A tyrosine at the head of a helical stretch marks the site on TusB, a bacterial sulfurtransferase complex subunit, where a nanobody was modelled. All structures and effects described here are model predictions, and none has been tested experimentally.

Target sequence: MAMLHIVNKSPFERVAFESCLNHASAGDSILMIEDAAVGAVKNTRFSESIEAALKDKSVYVLSGDLAARGLSEDRIITGVTAVDYAGFVDLTVDNDTTQSWL

Starting nanobody: QVQLQESGGGLVQAGSSLRLACAATGSVSIIFFMGWYRQAPGKQRGMVAIIISDGRPYYADSVKGRFTISRDNAKNTVYLQMNSLKPEDTATYYCHALAASEGGEPGMWHAYWGQGTQVTVSS

Predicted starting complex, target first:
Amino acid sequence: MAMLHIVNKSPFERVAFESCLNHASAGDSILMIEDAAVGAVKNTRFSESIEAALKDKSVYVLSGDLAARGLSEDRIITGVTAVDYAGFVDLTVDNDTTQSWL
Amino acid sequence: QVQLQESGGGLVQAGSSLRLACAATGSVSIIFFMGWYRQAPGKQRGMVAIIISDGRPYYADSVKGRFTISRDNAKNTVYLQMNSLKPEDTATYYCHALAASEGGEPGMWHAYWGQGTQVTVSS
């Protein structure tokens, strides 16, 4: 059964996001919320980690948290999907288990 | 374990109101969100409204302005006030929560569902 991982801390300030990427299995989903949304941006020192995860995982970012930080969707790594809160809730329905990385 | 207990469904005429309640009970440690999905015959479940732990509500477009979700934190209970009901609101309404139970793995959250309550709106 695939797991949903939720990360809310910036990968540039905390190690929790790196821990999430190291523990997630192929087929898992990863959702960036709050300050973690900055991890979805192209051309940062973190972008390669997200691009590697996309090879065998689904990666999402909450669109409201991008907008709150002044980040347009065209700045987002190709393959990362922006979702609204309805999409966030759907992810929790589609996965029986959710791991938080706070 | 976390259990969701729903109440308040029924049969009403179009234009009427109903109030649903859902209480989270059992070994609840943290509730990230609570709310309702509904399912009409032959359709998949659809989100109706949720309220997240910081109090922000979110609504499906089809119910905005007619339905209001609210929370009583002391009772771990959410309410859905459904005004100006229409026949297309007829469905089974399921309480849904993303929550952690006491004694579970740290950081592990699960999706929980209520048994469902029928709301029928006659024209």

Numbering runs sequentially along each chain. In the starting model, the binder's CDR1, CDR2 and framework covered the target's helix from Y85 to V93, while CDR3 ran along its strand from T97 to S100. Each mutant was built on and compared with the reference, the best design up to that point.

Owing to M108Y and W109S in CDR3, the complex was predicted to weaken. The binder's M108 had rested against the target's M3 and T97, while W109 lay over T98 and S100 and paired its backbone with T98. The mutant could not be placed reliably, perhaps because serine left that strand uncovered, and it was discarded.

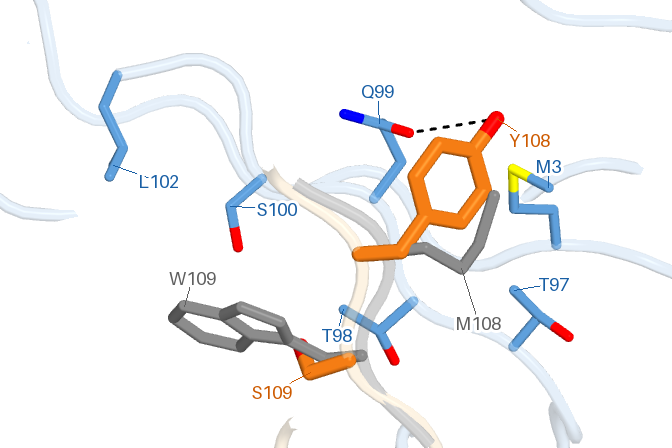
M108Y and W109S near the target's M3, T97 to S100 and L102, with old side chains gray, new ones orange and target residues blue. Here and below, any dashes link polar atoms that lie close in one sampled model; a bond that most other predictions lack is treated as absent in the text.

As a result of F32Y in CDR1 and L98I in CDR3, predicted affinity decreased. The original side chains had met the target's F88 and T92, respectively. An added hydroxyl or a branch nearer the backbone may have fitted poorly, but the mutant's position was too uncertain to tell.

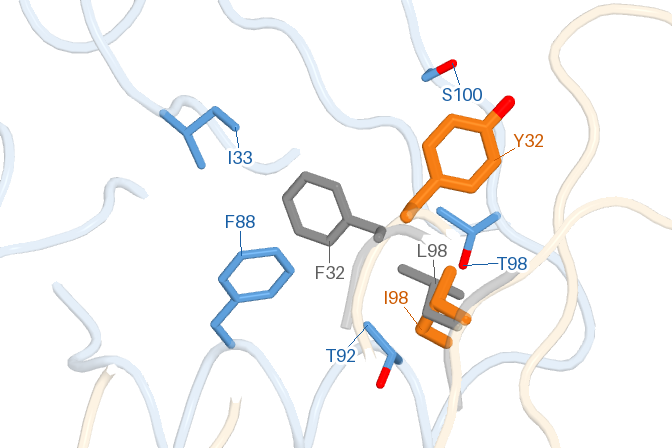
F32Y and L98I with the target's I33, F88, T92, T98 and S100.

The CDR3 mutant G107Y, H110N showed a predicted loss of affinity. The backbone of G107 had hydrogen-bonded to the target's Q99 and S100, whereas H110 only grazed D96 and T97. No dependable model of the complex emerged, so the cause remained open.

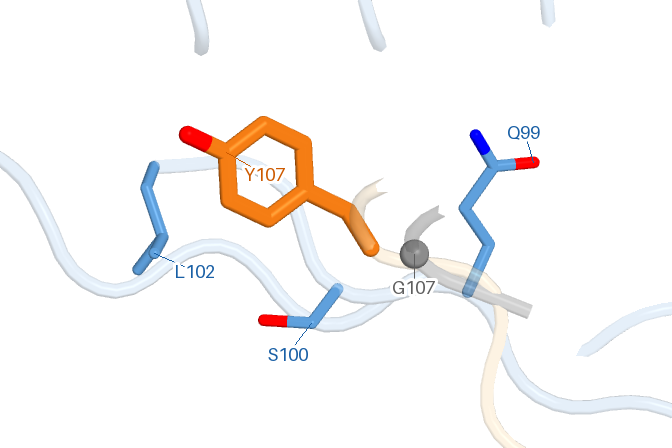
G107Y beside the target's Q99, S100 and L102.

Computationally, the binder carrying Y58F in CDR2 and H110Q in CDR3 bound comparably to the reference, which was retained. F58 leaned on the target's Y85 as tyrosine had, suggesting that the hydroxyl was dispensable. Q110 made no lasting contact, but histidine had offered little to lose.

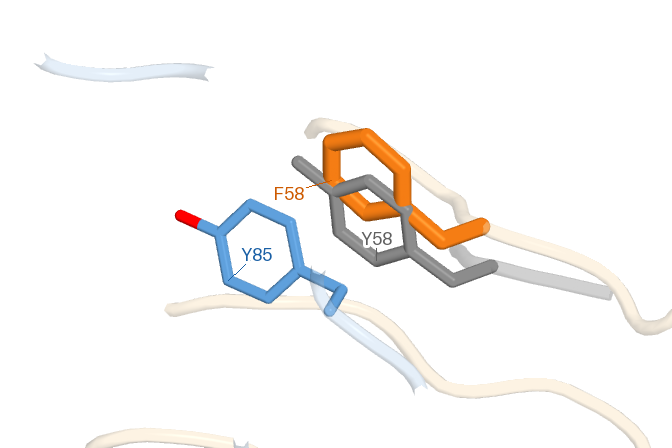
Y58F next to the target's Y85.

The binder was next changed by L98F and G107H in CDR3, with no net effect on predicted binding. The larger F98 reached beyond the target's T92 to I6 and T98, but the binder's H96 lost touch with V93, possibly offsetting the gain. H107 preserved the backbone bonds to Q99 and S100, so these did not require glycine. The starting design remained the reference.

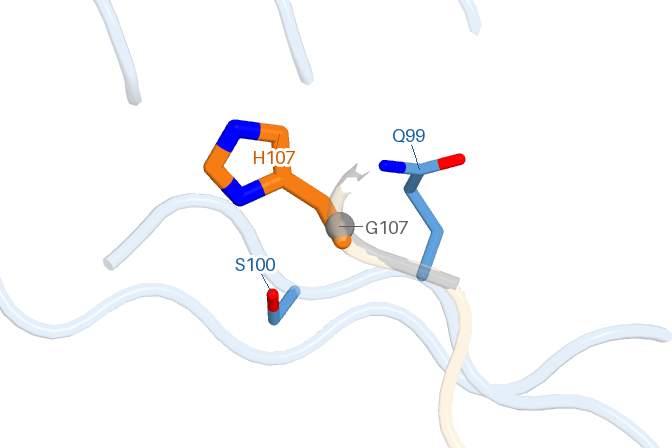
G107H alongside the target's Q99 and S100.

Owing to M108Q and W109F in CDR3, the modelled complex strengthened. Q108 gave up the target's M3, stayed against T97 and hydrogen-bonded to Q99. F109 kept the backbone pairing with T98 and still covered S100. The binder's P106 backbone also gained a bond to Q99, and H110 one to the backbone of D96. A polar amide and a smaller ring may together have seated the loop better on this polar strand, and the mutant became the reference.

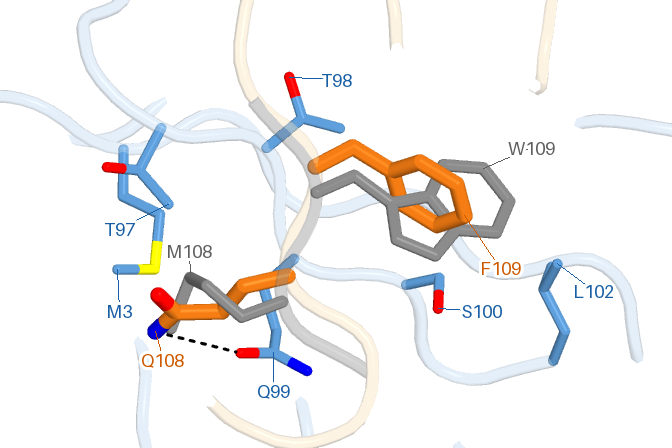
M108Q and W109F with the target's M3, T97 to S100 and L102.

As a result of F33Y in CDR1 and Y58H in CDR2, predicted affinity increased greatly. Y33 retained the contacts with the target's V89 and T92, added F88 and hydrogen-bonded to T92. Tyrosine can cover nonpolar surface while offering a hydroxyl to a threonine, which plausibly helped, although the replacements were not separated. H58 stayed against Y85, and both were carried forward.

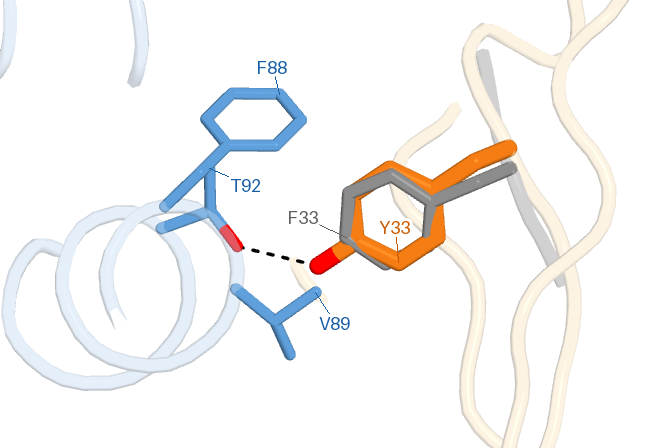
F33Y against the target's F88, V89 and T92.

The mutant with Y33F in CDR1 and L98M in CDR3 showed a large predicted loss of affinity. Restoring phenylalanine removed the hydrogen bond to the target's T92 and the contact with F88. M98 touched T98 as well as T92, but the binder's G107 lost its backbone bond to Q99. The result supported a role for the tyrosine hydroxyl, though methionine may have shared the cost.

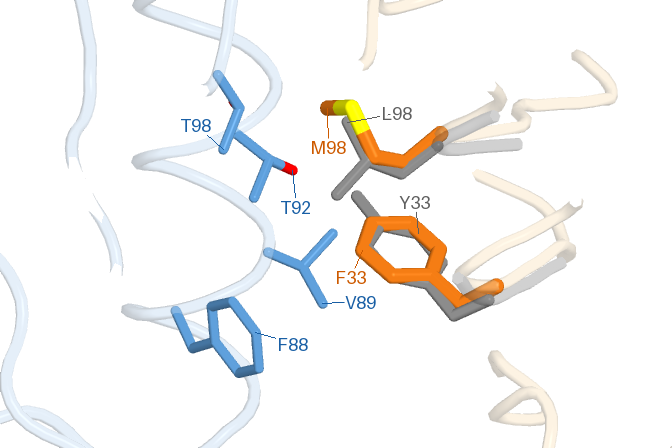
Y33F and L98M with the target's F88, V89, T92 and T98.

Computationally, the binder carrying I52L in CDR2 with H96L and H110D in CDR3 bound more favorably than the reference. L52 still met the target's Y85, and L96 gave V93 a fully nonpolar partner. D110 traded histidine's bond to the D96 backbone for one to T97. The binder's framework M47 also reached Y85, and the F109 backbone bonded to T97. Better matching on both helix and strand may explain the gain, and all three replacements entered the reference.

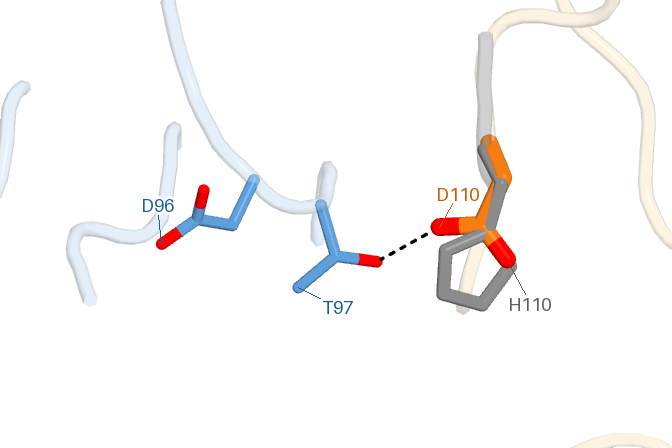
H110D beside the target's D96 and T97.

The binder was then changed by F32M in CDR1, I50F in CDR2 and G107Q in CDR3, and predicted binding was severely impaired. Each kept its target partners: I6 and F88, V89, and the S100 backbone, respectively. However, the binder's M47 lost Y85 and V89, and a salt bridge that the reference made between framework R45 and the target's D94 broke. The bulkier F50 may have displaced the framework, at a cost that new P106 contacts with the target's Q99 and W101 did not cover.

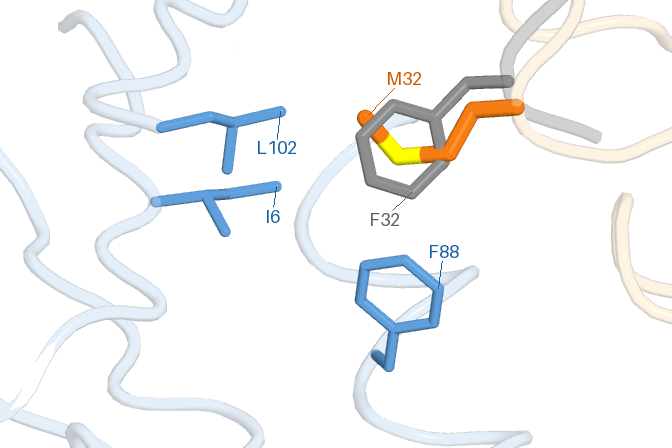
F32M near the target's I6, F88 and L102.

Owing to Y33M in CDR1 and R56Q in CDR2, the complex was predicted to weaken sharply. M33 held only the target's V89, giving up F88 and T92 along with the hydrogen bond. The binder's L52 also slipped off Y85, and F109 lost its backbone bond to T97. Since R56 had merely brushed E34 and Y85, and Q56 found no regular partner, losing the tyrosine seemed the likelier cause.

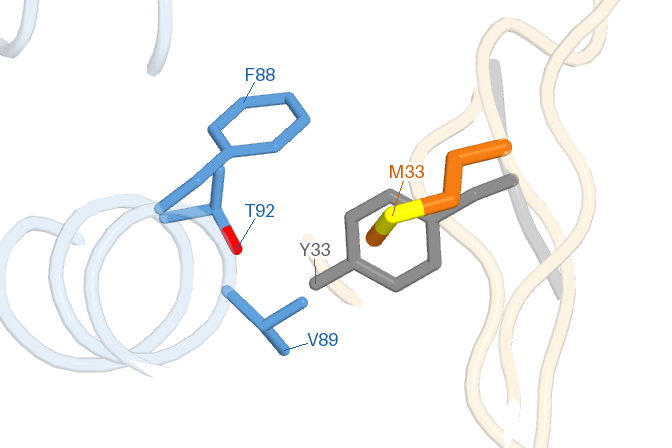
Y33M with the target's F88, V89 and T92.

As a result of H58D in CDR2 and L98F in CDR3, predicted affinity fell steeply. D58 remained against the target's Y85, and F98 again spanned I6, T92 and T98. Yet the binder's F32 lost I6, M47 lost Y85 and the R45 salt bridge opened. L98F had appeared in a neutral mutant earlier, so a carboxylate may have been a poor neighbor for Y85, or F98 may have fitted this reference less well.

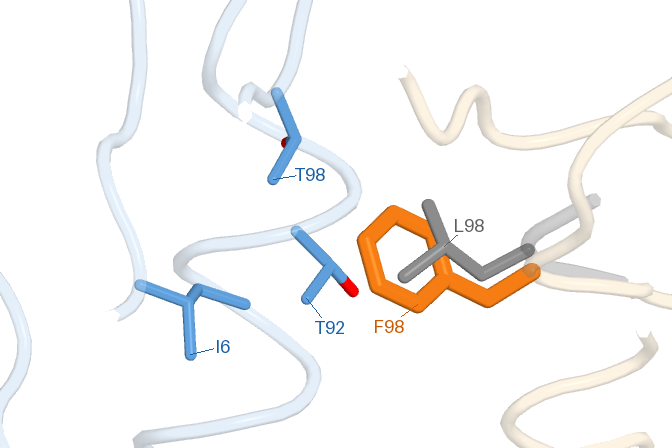
L98F among the target's I6, T92 and T98.

The mutant combining I50T in CDR2 with L98G and G107D in CDR3 showed a large predicted loss of affinity. It trimmed the nonpolar side chains that had met the target's V89 and T92, and placed a charge where the loop paired with S100. Any of these could have hurt, and the model gave no trustworthy arrangement from which to judge.

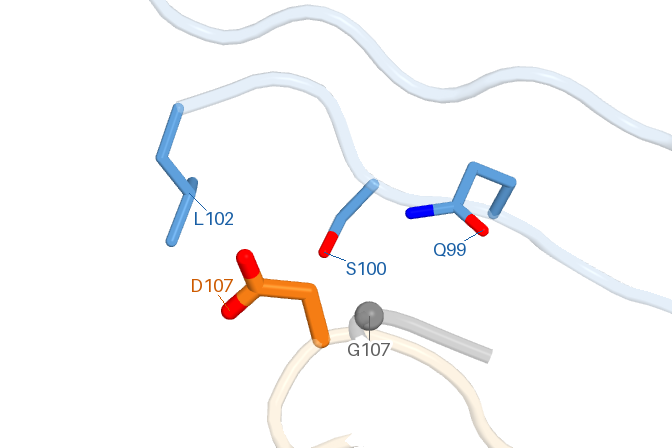
G107D near the target's Q99, S100 and L102.

Computationally, the binder carrying L52N in CDR2 and L98A in CDR3 bound far less favorably than the reference. The polar N52 only skimmed the target's Y85, and the short A98 no longer held T92. The binder's I50 and F109 picked up those partners, but F32 lost I6 and F88, and the R45 salt bridge disappeared. Both leucines had probably helped to seat the helix.

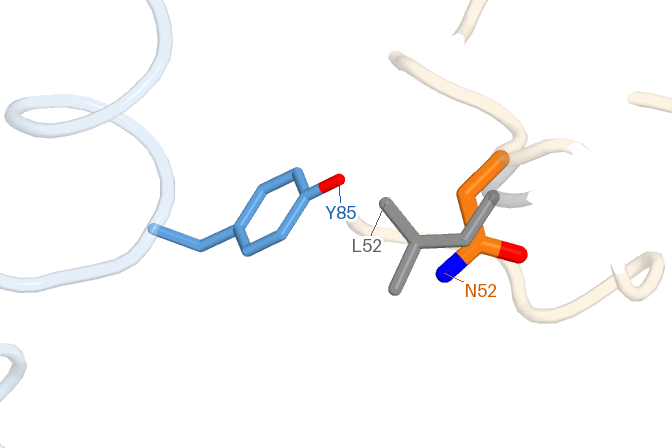
L52N next to the target's Y85.

The binder was changed by I50F in CDR2 and Q108T in CDR3, and a marked impairment of predicted binding followed. T108 hydrogen-bonded to the target's Q99, which Q108 by then touched only lightly. F50 kept V89, but the binder's F32 lost I6, M47 lost V89 and R45 parted from D94. The latter two losses had also accompanied I50F before, pointing to crowding by the ring.

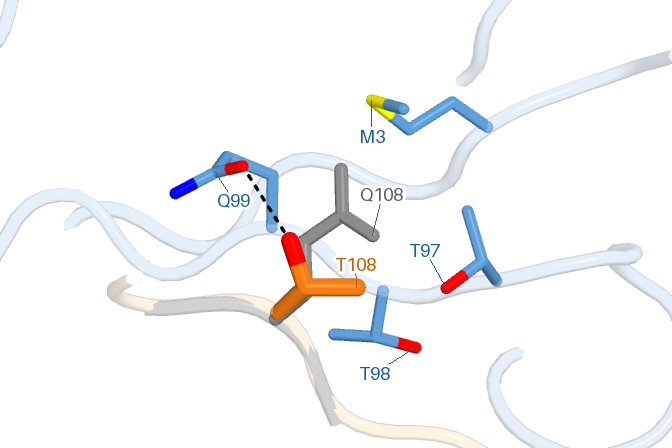
Q108T with the target's M3, T97, T98 and Q99.

With Q108I, F109Y and D110R in CDR3, the modelled complex held about as well as before, and the reference was kept. I108 rested against the target's T97 and Q99, Y109 preserved the T98 backbone pairing and S100 contact, and R110 lay along T97. Hydrogen bonds from positions 109 and 110 to T97, and from P106 to Q99, were lost, perhaps balanced by the added side-chain contact.

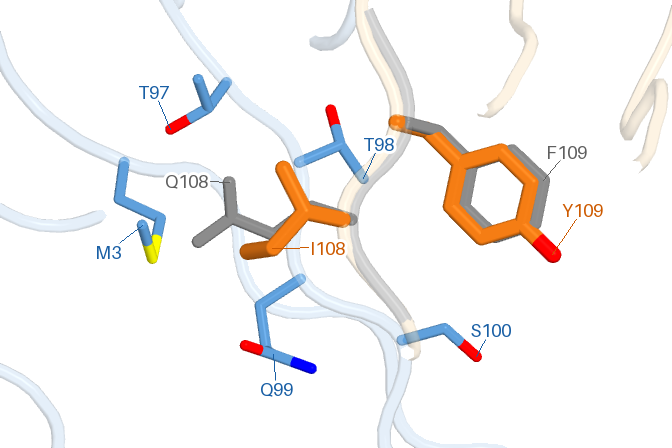
Q108I and F109Y with the target's M3 and T97 to S100.

The best design overall carried F33Y, I52L, Y58H, H96L, M108Q, W109F and H110D. Its interface was modelled with confidence, and it was predicted to bind far better than the start.

Final nanobody: QVQLQESGGGLVQAGSSLRLACAATGSVSIIFYMGWYRQAPGKQRGMVAIILSDGRPHYADSVKGRFTISRDNAKNTVYLQMNSLKPEDTATYYCLALAASEGGEPGQFDAYWGQGTQVTVSS

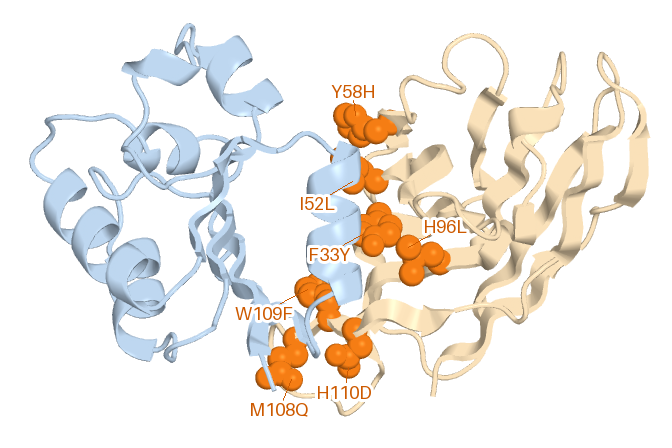
The final complex, with the target pale blue, the binder pale orange and side chains that differ from the start as orange spheres.

Against this target, the predictions favored close nonpolar cover of the helix, with a few well-placed polar bonds. Tyrosine at binder position 33 was the best-supported choice, spanning the target's F88, V89 and T92 and bonding to T92. Around it, they favored F32 against I6 and F88, medium-sized aliphatic side chains at 50, 52, 96 and 98 facing V89, Y85, V93 and T92, and a ring at 58 beside Y85. The framework contributed M47 and W113 against the helix, Y37 bonded to D90 and R45 paired with D94.

Along the target's strand, the predictions favored CDR3 backbone pairing with T98 and S100 and an aromatic residue at binder position 109, while 108 and 110 accepted varied chemistry. Judging from combined replacements, the choices to avoid were removing the tyrosine at 33, a bulky ring at 50, a very small residue at 98 or 109, and a short polar or acidic side chain facing the target's Y85.